# Minibinder variants against a putative Sphingomonadaceae hydrolase

The target was a putative hydrolase from Sphingomonadaceae.

Target sequence: MLDGPRLAPLSGSRPDALIILIHGYGSNGEDLISLAAMMQPSLPQAAFVAPNAPLQIPHMAAAHQWWPIETFSMAERAAGAAAAAPTLDAFIDAELEKAALASDRLLLVGFSQGAMMALHVGLRRPHPVAGIIGMSGMLVAPEQLETDIRSRPPILLIHGTVDDVVPFRSMELASTALTAAGVVVENHVSPGIGHSVGPDGLSAATAFARRALY

Starting binder sequence: SELEELRLALRMFPRMFRYLYKKAGRNRGNKRDFVVIFLKAVRRFHLANLGNPELSGKAARALRVILRKADELARPPNPELAEWAREAREALRQ

The predicted pose of the binder on its target:
């Protein structure tokens, strides 16, 4: 079962919402939980968890991946996300059960490869999550979405205009495909930001989280 | 198309490599591991596309960039890094 660093609710009571932060290739939950710490003052009743992806990069104990990158092809991304999906899906189920929370009290927040995972898994869950935030990502296998989609939570996509790792156009392509599938999508453009989350993106993510959960 | 997909992958290889190499900071072990990962990936791409001069030529240029980083990280000796640097150089001769 996946696990990773956590932040308990600042309120000190039982959490009334859960936020799962899903890191990218070569990263880990510790990298992502720092983002949660910056969101937490605005979401004092939520619990946060940033699981480490199931695969470690060989000889790199702190570097995890959802699927190995060998070709960077669309087929590799589709197969990788599909192969990793059951593990993330089972983690989501276990976390909701432990917290005694319904799916509509869960927010998924993904960065890069993790954004691909959050979108892929969240849209295929039969009960909608409260929302999905995809940061610096893309929609994997968009041609399969019409057949595969099981729920339509609101989605925020955040992307830097000078991202030279995952091209900025990926946000437009994802937004178009999601909208065509009947999903309500909000786009946040981060001017001058590369493959990262700037202060403006963090503010947008926090505001969306409050709207989706409260 | 398949050709457009291959072109996208080829643009992403050096960009992802540079990002991860920089993210590793002063951790030479992590840098060596990323060098090995991308030597393997770009070598495979190069060999798979020898029949397409545009793709194989761009892959070869990407391999040479990664090999320069391998040379910077060659000390202390690392057997896996040395192995994949040799494999990448052999692929470039084809």
């Amino acid at each position: 079962m996946l696990d990773g660093p956590r932040l308990a609710p600042l309120s000190g009571s039982r959490p009334d919402a859960l936020i799962i932060l899903i890191h990218g290739y070569g990263s880990n939950g510790e990298d992502l939980i720092s983002l949660a710490a910056m969101m937490q003052p605005s979401l004092p009743q939520a619990a946060f968890v940033a699981p480490n992806a199931p695969l470690q990069i060989p000889h790199m104990a702190a570097a995890h991946q959802w699927w190995p990158i060998e070709t960077f092809s669309m087929a590799e991304r589709a197969a990788g996300a599909a192969a990793a999906a059951p593990t993330l899906d089972a983690f989501i189920d276990a976390e909701l059960e432990k917290a005694a929370l319904a799916s509509d009290r869960l927010l998924l927040v993904g960065f890069s490869q993790g954004a691909m995972m959050a979108l892929h898994v969240g849209l295929r869950r039969p009960h909608p999550v409260a929302g999905i935030i995809g940061m610096s990502g893309m929609l994997v296998a968009p041609e399969q979405l019409e057949t595969d989609i099981r729920s339509r939570p609101p989605i925020l996509l955040i992307h830097g205009t000078v991202d030279d790792v995952v091209p900025f156009r990926s946000m437009e392509l994802a937004s178009t495909a999601l909208t065509a599938a009947g999903v309500v999508v909000e786009n946040h453009v981060s001017p001058g930001i590369g493959h990262s989350v700037g202060p403006d993106g963090l503010s947008a993510a926090t505001a969306f989280a409050r709207r989706a959960l409260y | 198309s398949e050709l457009e997909e291959l072109r996208l992958a080829l643009r992403m290889f050096p960009r992802m490599f540079r990002y991860l190499y920089k993210k590793a900071g002063r951790n030479r072990g992590n840098k060596r591991d990323f060098v090995v990962i991308f030597l393997k990936a770009v070598r495979r791409f190069h060999l798979a596309n020898l029949g397409n001069p545009e793709l194989s030529g761009k892959a070869a240029r990407a391999l040479r960039v990664i090999l320069r980083k391998a040379d910077e990280l060659a000390r202390p000796p690392n057997p896996e890094l040395a192995e994949w640097a040799r494999e990448a150089r052999e692929a470039l001769r084809q």

All structures and binding outcomes described here were computed, not measured.

1. The first mutation was E80Q, in binder helix 4, where the glutamate only grazed target H59. Against the starting design, the variant tied on predicted affinity, so the start remained the current lead. Q80 stayed just as peripheral, although contacts appeared elsewhere, including a hydrogen bond from binder R15 to the backbone of target D164. The charge at position 80 probably mattered little.

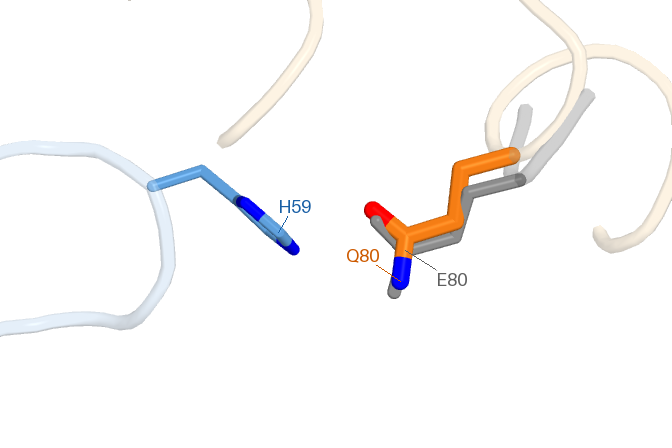
E80Q beside target H59, with the old side chain in gray, the new one in orange and the target in blue. These views use one predicted model apiece and draw its polar contacts as dashes; the text follows the consensus of the predictions, so the two can differ.

2. F13M replaced a helix 1 phenylalanine that lay against target E70, T71 and F72. Computationally, the binder carrying it bound far more favorably than the current lead, and it became the new lead. M13 kept only the F72 contact, and binder A41 eased away from target E70. The contacts alone did not explain the gain, but a flexible hydrophobic chain may have fitted this loop with less strain than a rigid ring.

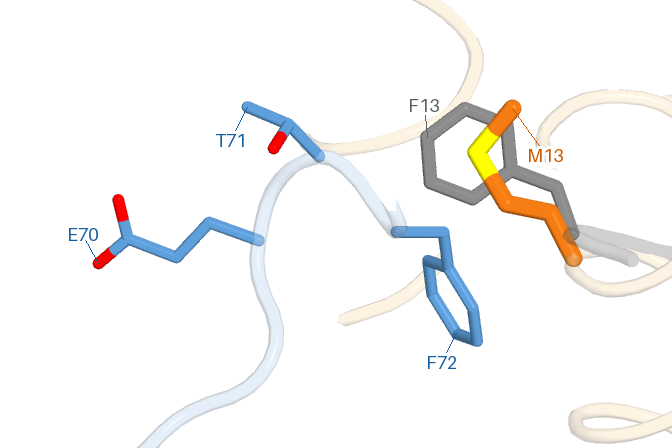
F13M with target E70, T71 and F72.

3. R11K changed a helix 1 arginine that made only glancing contact with target P167. Predicted affinity declined from the current lead, and R11 was kept. K11 had no lasting contact with the target. Since the charge was unchanged, arginine's longer reach may have mattered.

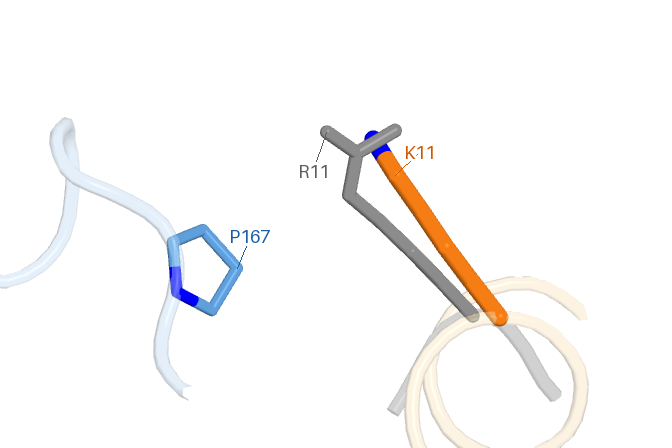
R11K near target P167.

4. Y19M removed a helix 1 tyrosine that rested on target V165 and H195. According to the prediction, the variant bound far worse than the current lead, and it was dropped. M19 touched the same two residues, so the loss probably lay in the quality of the packing, with a thin chain covering them less well than a broad aromatic ring.

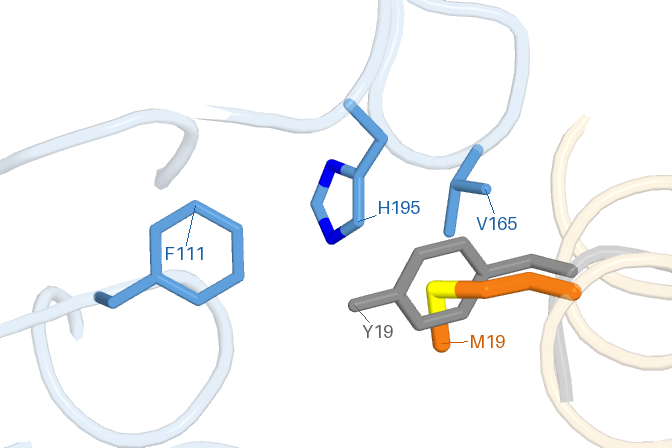
Y19M with target F111, V165 and H195.

5. M12F put a ring in place of the helix 1 methionine that packed against target F72 and M138. Against the current lead, the variant lost heavily on predicted affinity and was set aside. It could not be placed reliably on the target, so its contacts were unknown. This hydrophobic spot may have been too tight for a rigid ring.

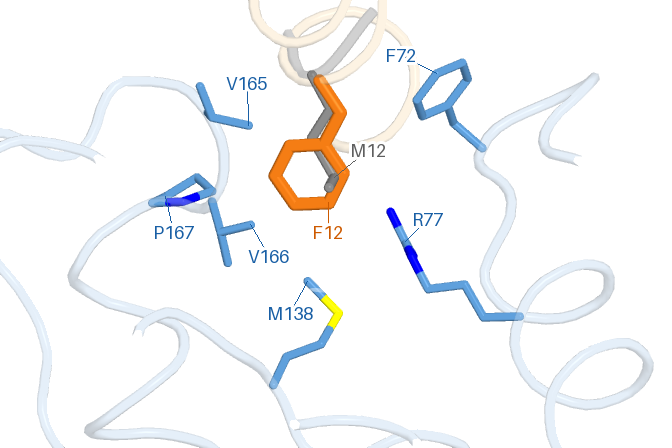
M12F among target F72, R77, M138, V165, V166 and P167.

6. F34T altered binder helix 2, where the phenylalanine leaned on target I57 and M60. In the computation, this binder bound much less favorably than the current lead, and F34 stayed. No dependable bound arrangement emerged. A small polar threonine presumably could not cover the two hydrophobic target side chains as the ring had.

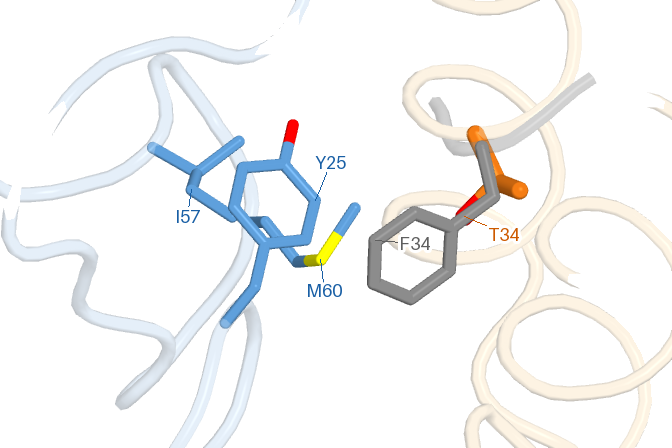
F34T with target Y25, I57 and M60.

7. A41I enlarged a helix 2 alanine that scarcely reached target E70. Predicted affinity improved over the current lead, and the mutation was carried forward with F13M. I41 packed against both E70 and F72 of the target. The larger side chain likely filled space that alanine had left open and helped bury the F72 ring.

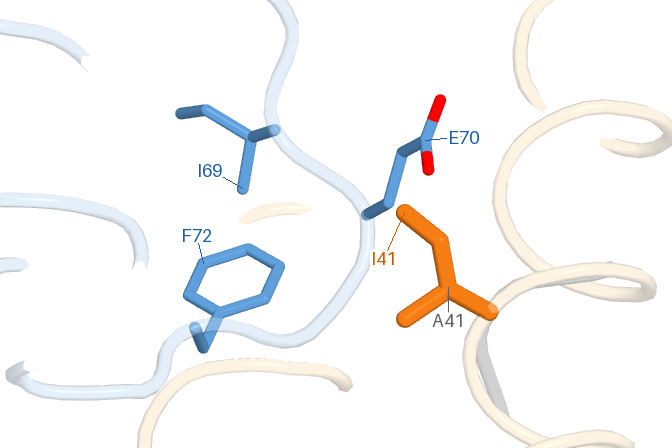
A41I with target I69, E70 and F72.

8. I41M exchanged that isoleucine, in contact with target E70 and F72, for an unbranched side chain. The variant was predicted to bind worse than the current lead, so I41 was retained. M41 reached the same residues, and binder R11 gained packing against target P167. These contacts did not account for the decline, which may have reflected a subtle difference in fit within this particular design.

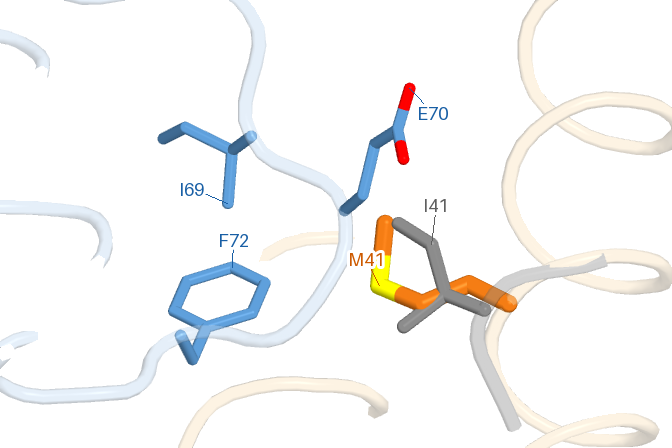
I41M with target I69, E70 and F72.

9. F38I changed a helix 2 phenylalanine that sat against target F72. Against the current lead, the variant lost by a wide margin on predicted affinity and was not kept. I38 made no consistent target contact, and binder F34 also came away from target I57. Isoleucine was probably too short to replace the contact between the two rings, which may also have steadied helix 2.

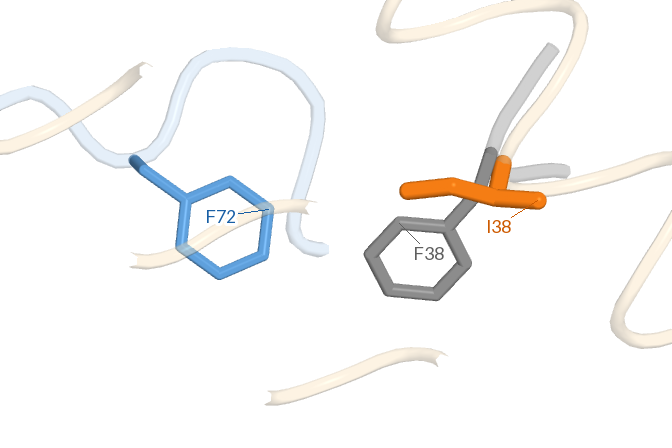
F38I beside target F72.

10. E5K reversed the charge of a helix 1 glutamate that packed against target M74 and hydrogen-bonded to its backbone. Computationally, the binder carrying E5K bound far less favorably than the current lead, and E5 stayed. The variant's position on the target was uncertain. Lysine cannot accept a hydrogen bond from a backbone amide, so the mutation may have released an anchor at this end of the helix.

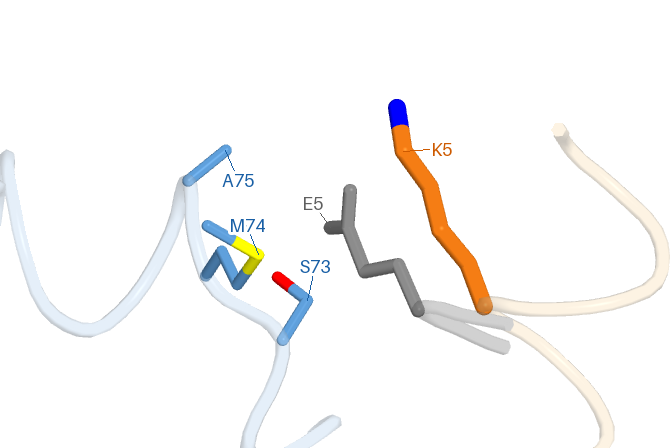
E5K with target S73, M74 and A75.

11. F34A cut the binder ring that covered target I57 and M60 back to a methyl group. Predicted affinity fell steeply from the current lead, and the mutation was dropped. A34 only brushed M60. New contacts elsewhere, from binder R15, M16 and K23 to target D164, Y25 and S27 respectively, did not compensate. Together with round 6, this suggested that position 34 needed a large hydrophobic side chain.

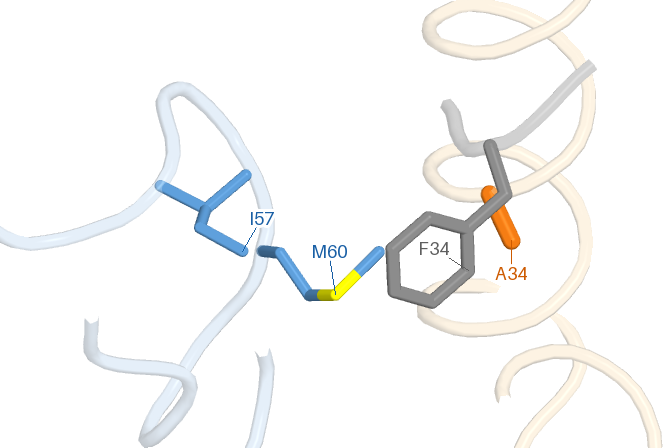
F34A with target I57 and M60.

12. M12E placed a negative charge where the binder's methionine met target F72 and M138. According to the prediction, the variant bound far worse than the current lead, so M12 remained. E12 still touched F72 and formed a salt bridge with target R77, but it lost M138, and binder E5 lost its hydrogen bond to target M74. The ion pair probably could not repay the cost of putting a carboxylate in a hydrophobic site.

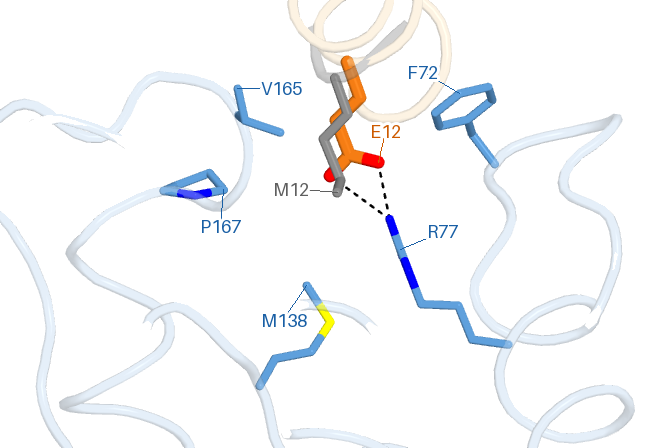
M12E among target F72, R77, M138, V165 and P167.

13. E5R substituted arginine for the binder glutamate that lay against target M74 and bonded to its backbone. Against the current lead, the variant lost badly on predicted affinity and was discarded. As with lysine, no trustworthy complex was obtained. Both results were consistent with a need for a hydrogen bond acceptor here, or with poor tolerance of positive charge.

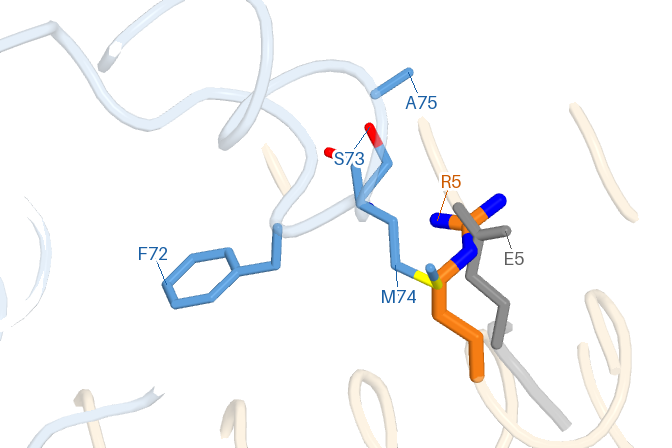
E5R overlaid on the earlier design's pose, with target F72, S73, M74 and A75.

14. R15G removed a helix 1 side chain that rested against target D164. In the computation, this binder bound more favorably than the current lead, and R15G joined F13M and A41I. G15 hardly touched target D164 and V165, but binder R18 now formed a salt bridge with D164. Binder R11 and K23 also gained packing against target P167 and S27, respectively. Glycine usually destabilizes a helix, so the benefit likely came from making room for its neighbors.

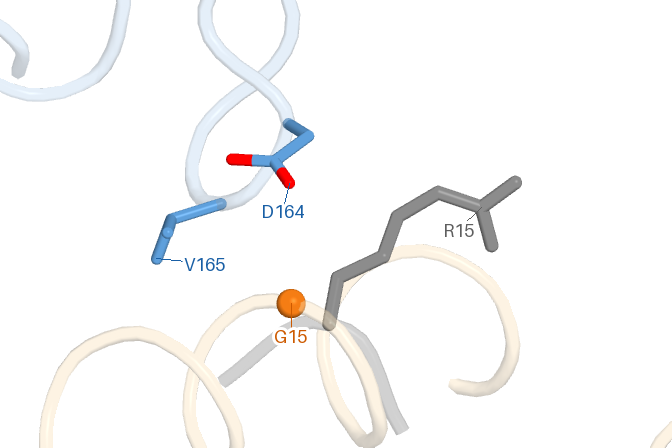
R15G with target D164 and V165.

15. M13R introduced a positive charge at the binder methionine that contacted target F72. Predicted affinity dropped sharply from the current lead, and M13 was kept. The variant had no reliable placement on the target. Read alongside round 2, this suggested that flexibility was not enough and that position 13 also needed to be nonpolar.

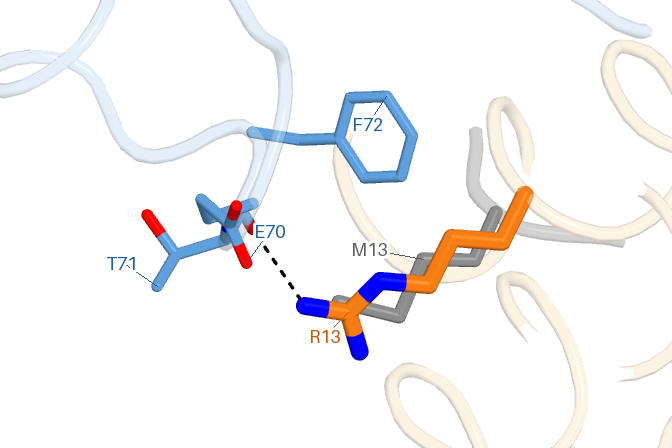
M13R with target E70, T71 and F72.

16. I41M was tried again, now with R15G present, at the isoleucine that still lay against target E70 and F72. The variant was predicted to bind about as well as the current lead, which stayed in place. M41 kept both contacts. Binder M13 and M16 picked up target T71 and Y25, while binder F34 and F38 lost target I57 and F72. These shifts may have balanced out, and the contrast with round 8 suggested that methionine's cost depended on the surrounding sequence.

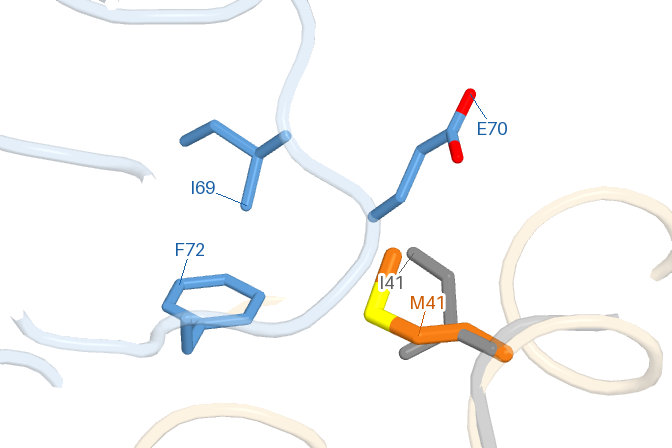
I41M shown with target I69, E70 and F72.

17. N30M made a hydrophobic residue of the helix 2 asparagine that touched target M60. Against the current lead, the variant tied on predicted affinity and was not carried forward. M30 also packed against M60, while binder F34 lost contact with target I57. Any benefit from the extra nonpolar surface may have been offset by that loss.

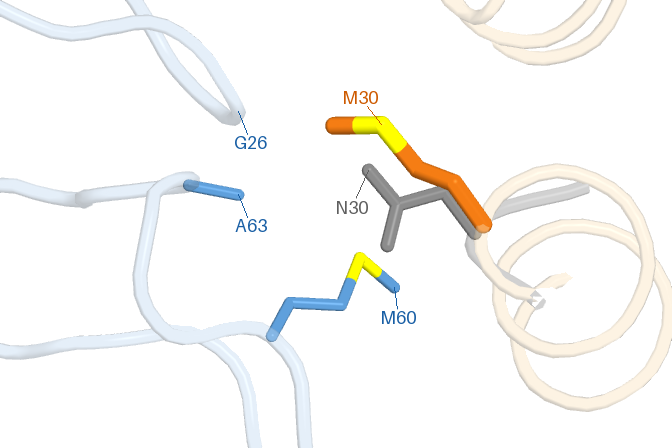
N30M with target G26, M60 and A63.

The best design overall was the lead from round 14, carrying F13M, R15G and A41I. It was predicted to bind far better than the start, and its interface was modelled with confidence.

Final binder sequence: SELEELRLALRMMPGMFRYLYKKAGRNRGNKRDFVVIFLKIVRRFHLANLGNPELSGKAARALRVILRKADELARPPNPELAEWAREAREALRQ

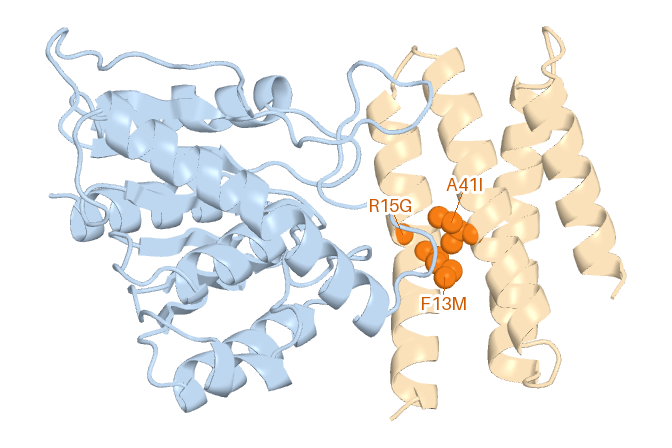
The final complex, with the target in pale blue, the binder in pale orange and the side chains that differ from the start as orange spheres.

The predictions favored a binder that surrounded target F72 with hydrophobic side chains from two helices: A9, M12, M13 and M16 on the first, and F38 and I41 on the second. Shape appeared to matter, with flexible methionine preferred at 12 and 13 and an aromatic ring at 38. Isoleucine was favored over alanine at 41, where methionine at best matched it. Aromatic residues were also preferred at binder position 19, against target V165 and H195, and at 34, against target I57 and M60.

Around this core, the predictions favored glutamate at binder position 5, beside target M74, arginine over lysine at 11, and glycine over arginine at 15. Binder R18, K23 and R44 formed modelled salt bridges with target D164, D31 and E70, respectively, although none was tested by mutation. The changes to avoid, by these predictions, were a charge or a rigid ring at binder positions 12 and 13, a positive charge at 5, and loss of the ring at 19, 34 or 38.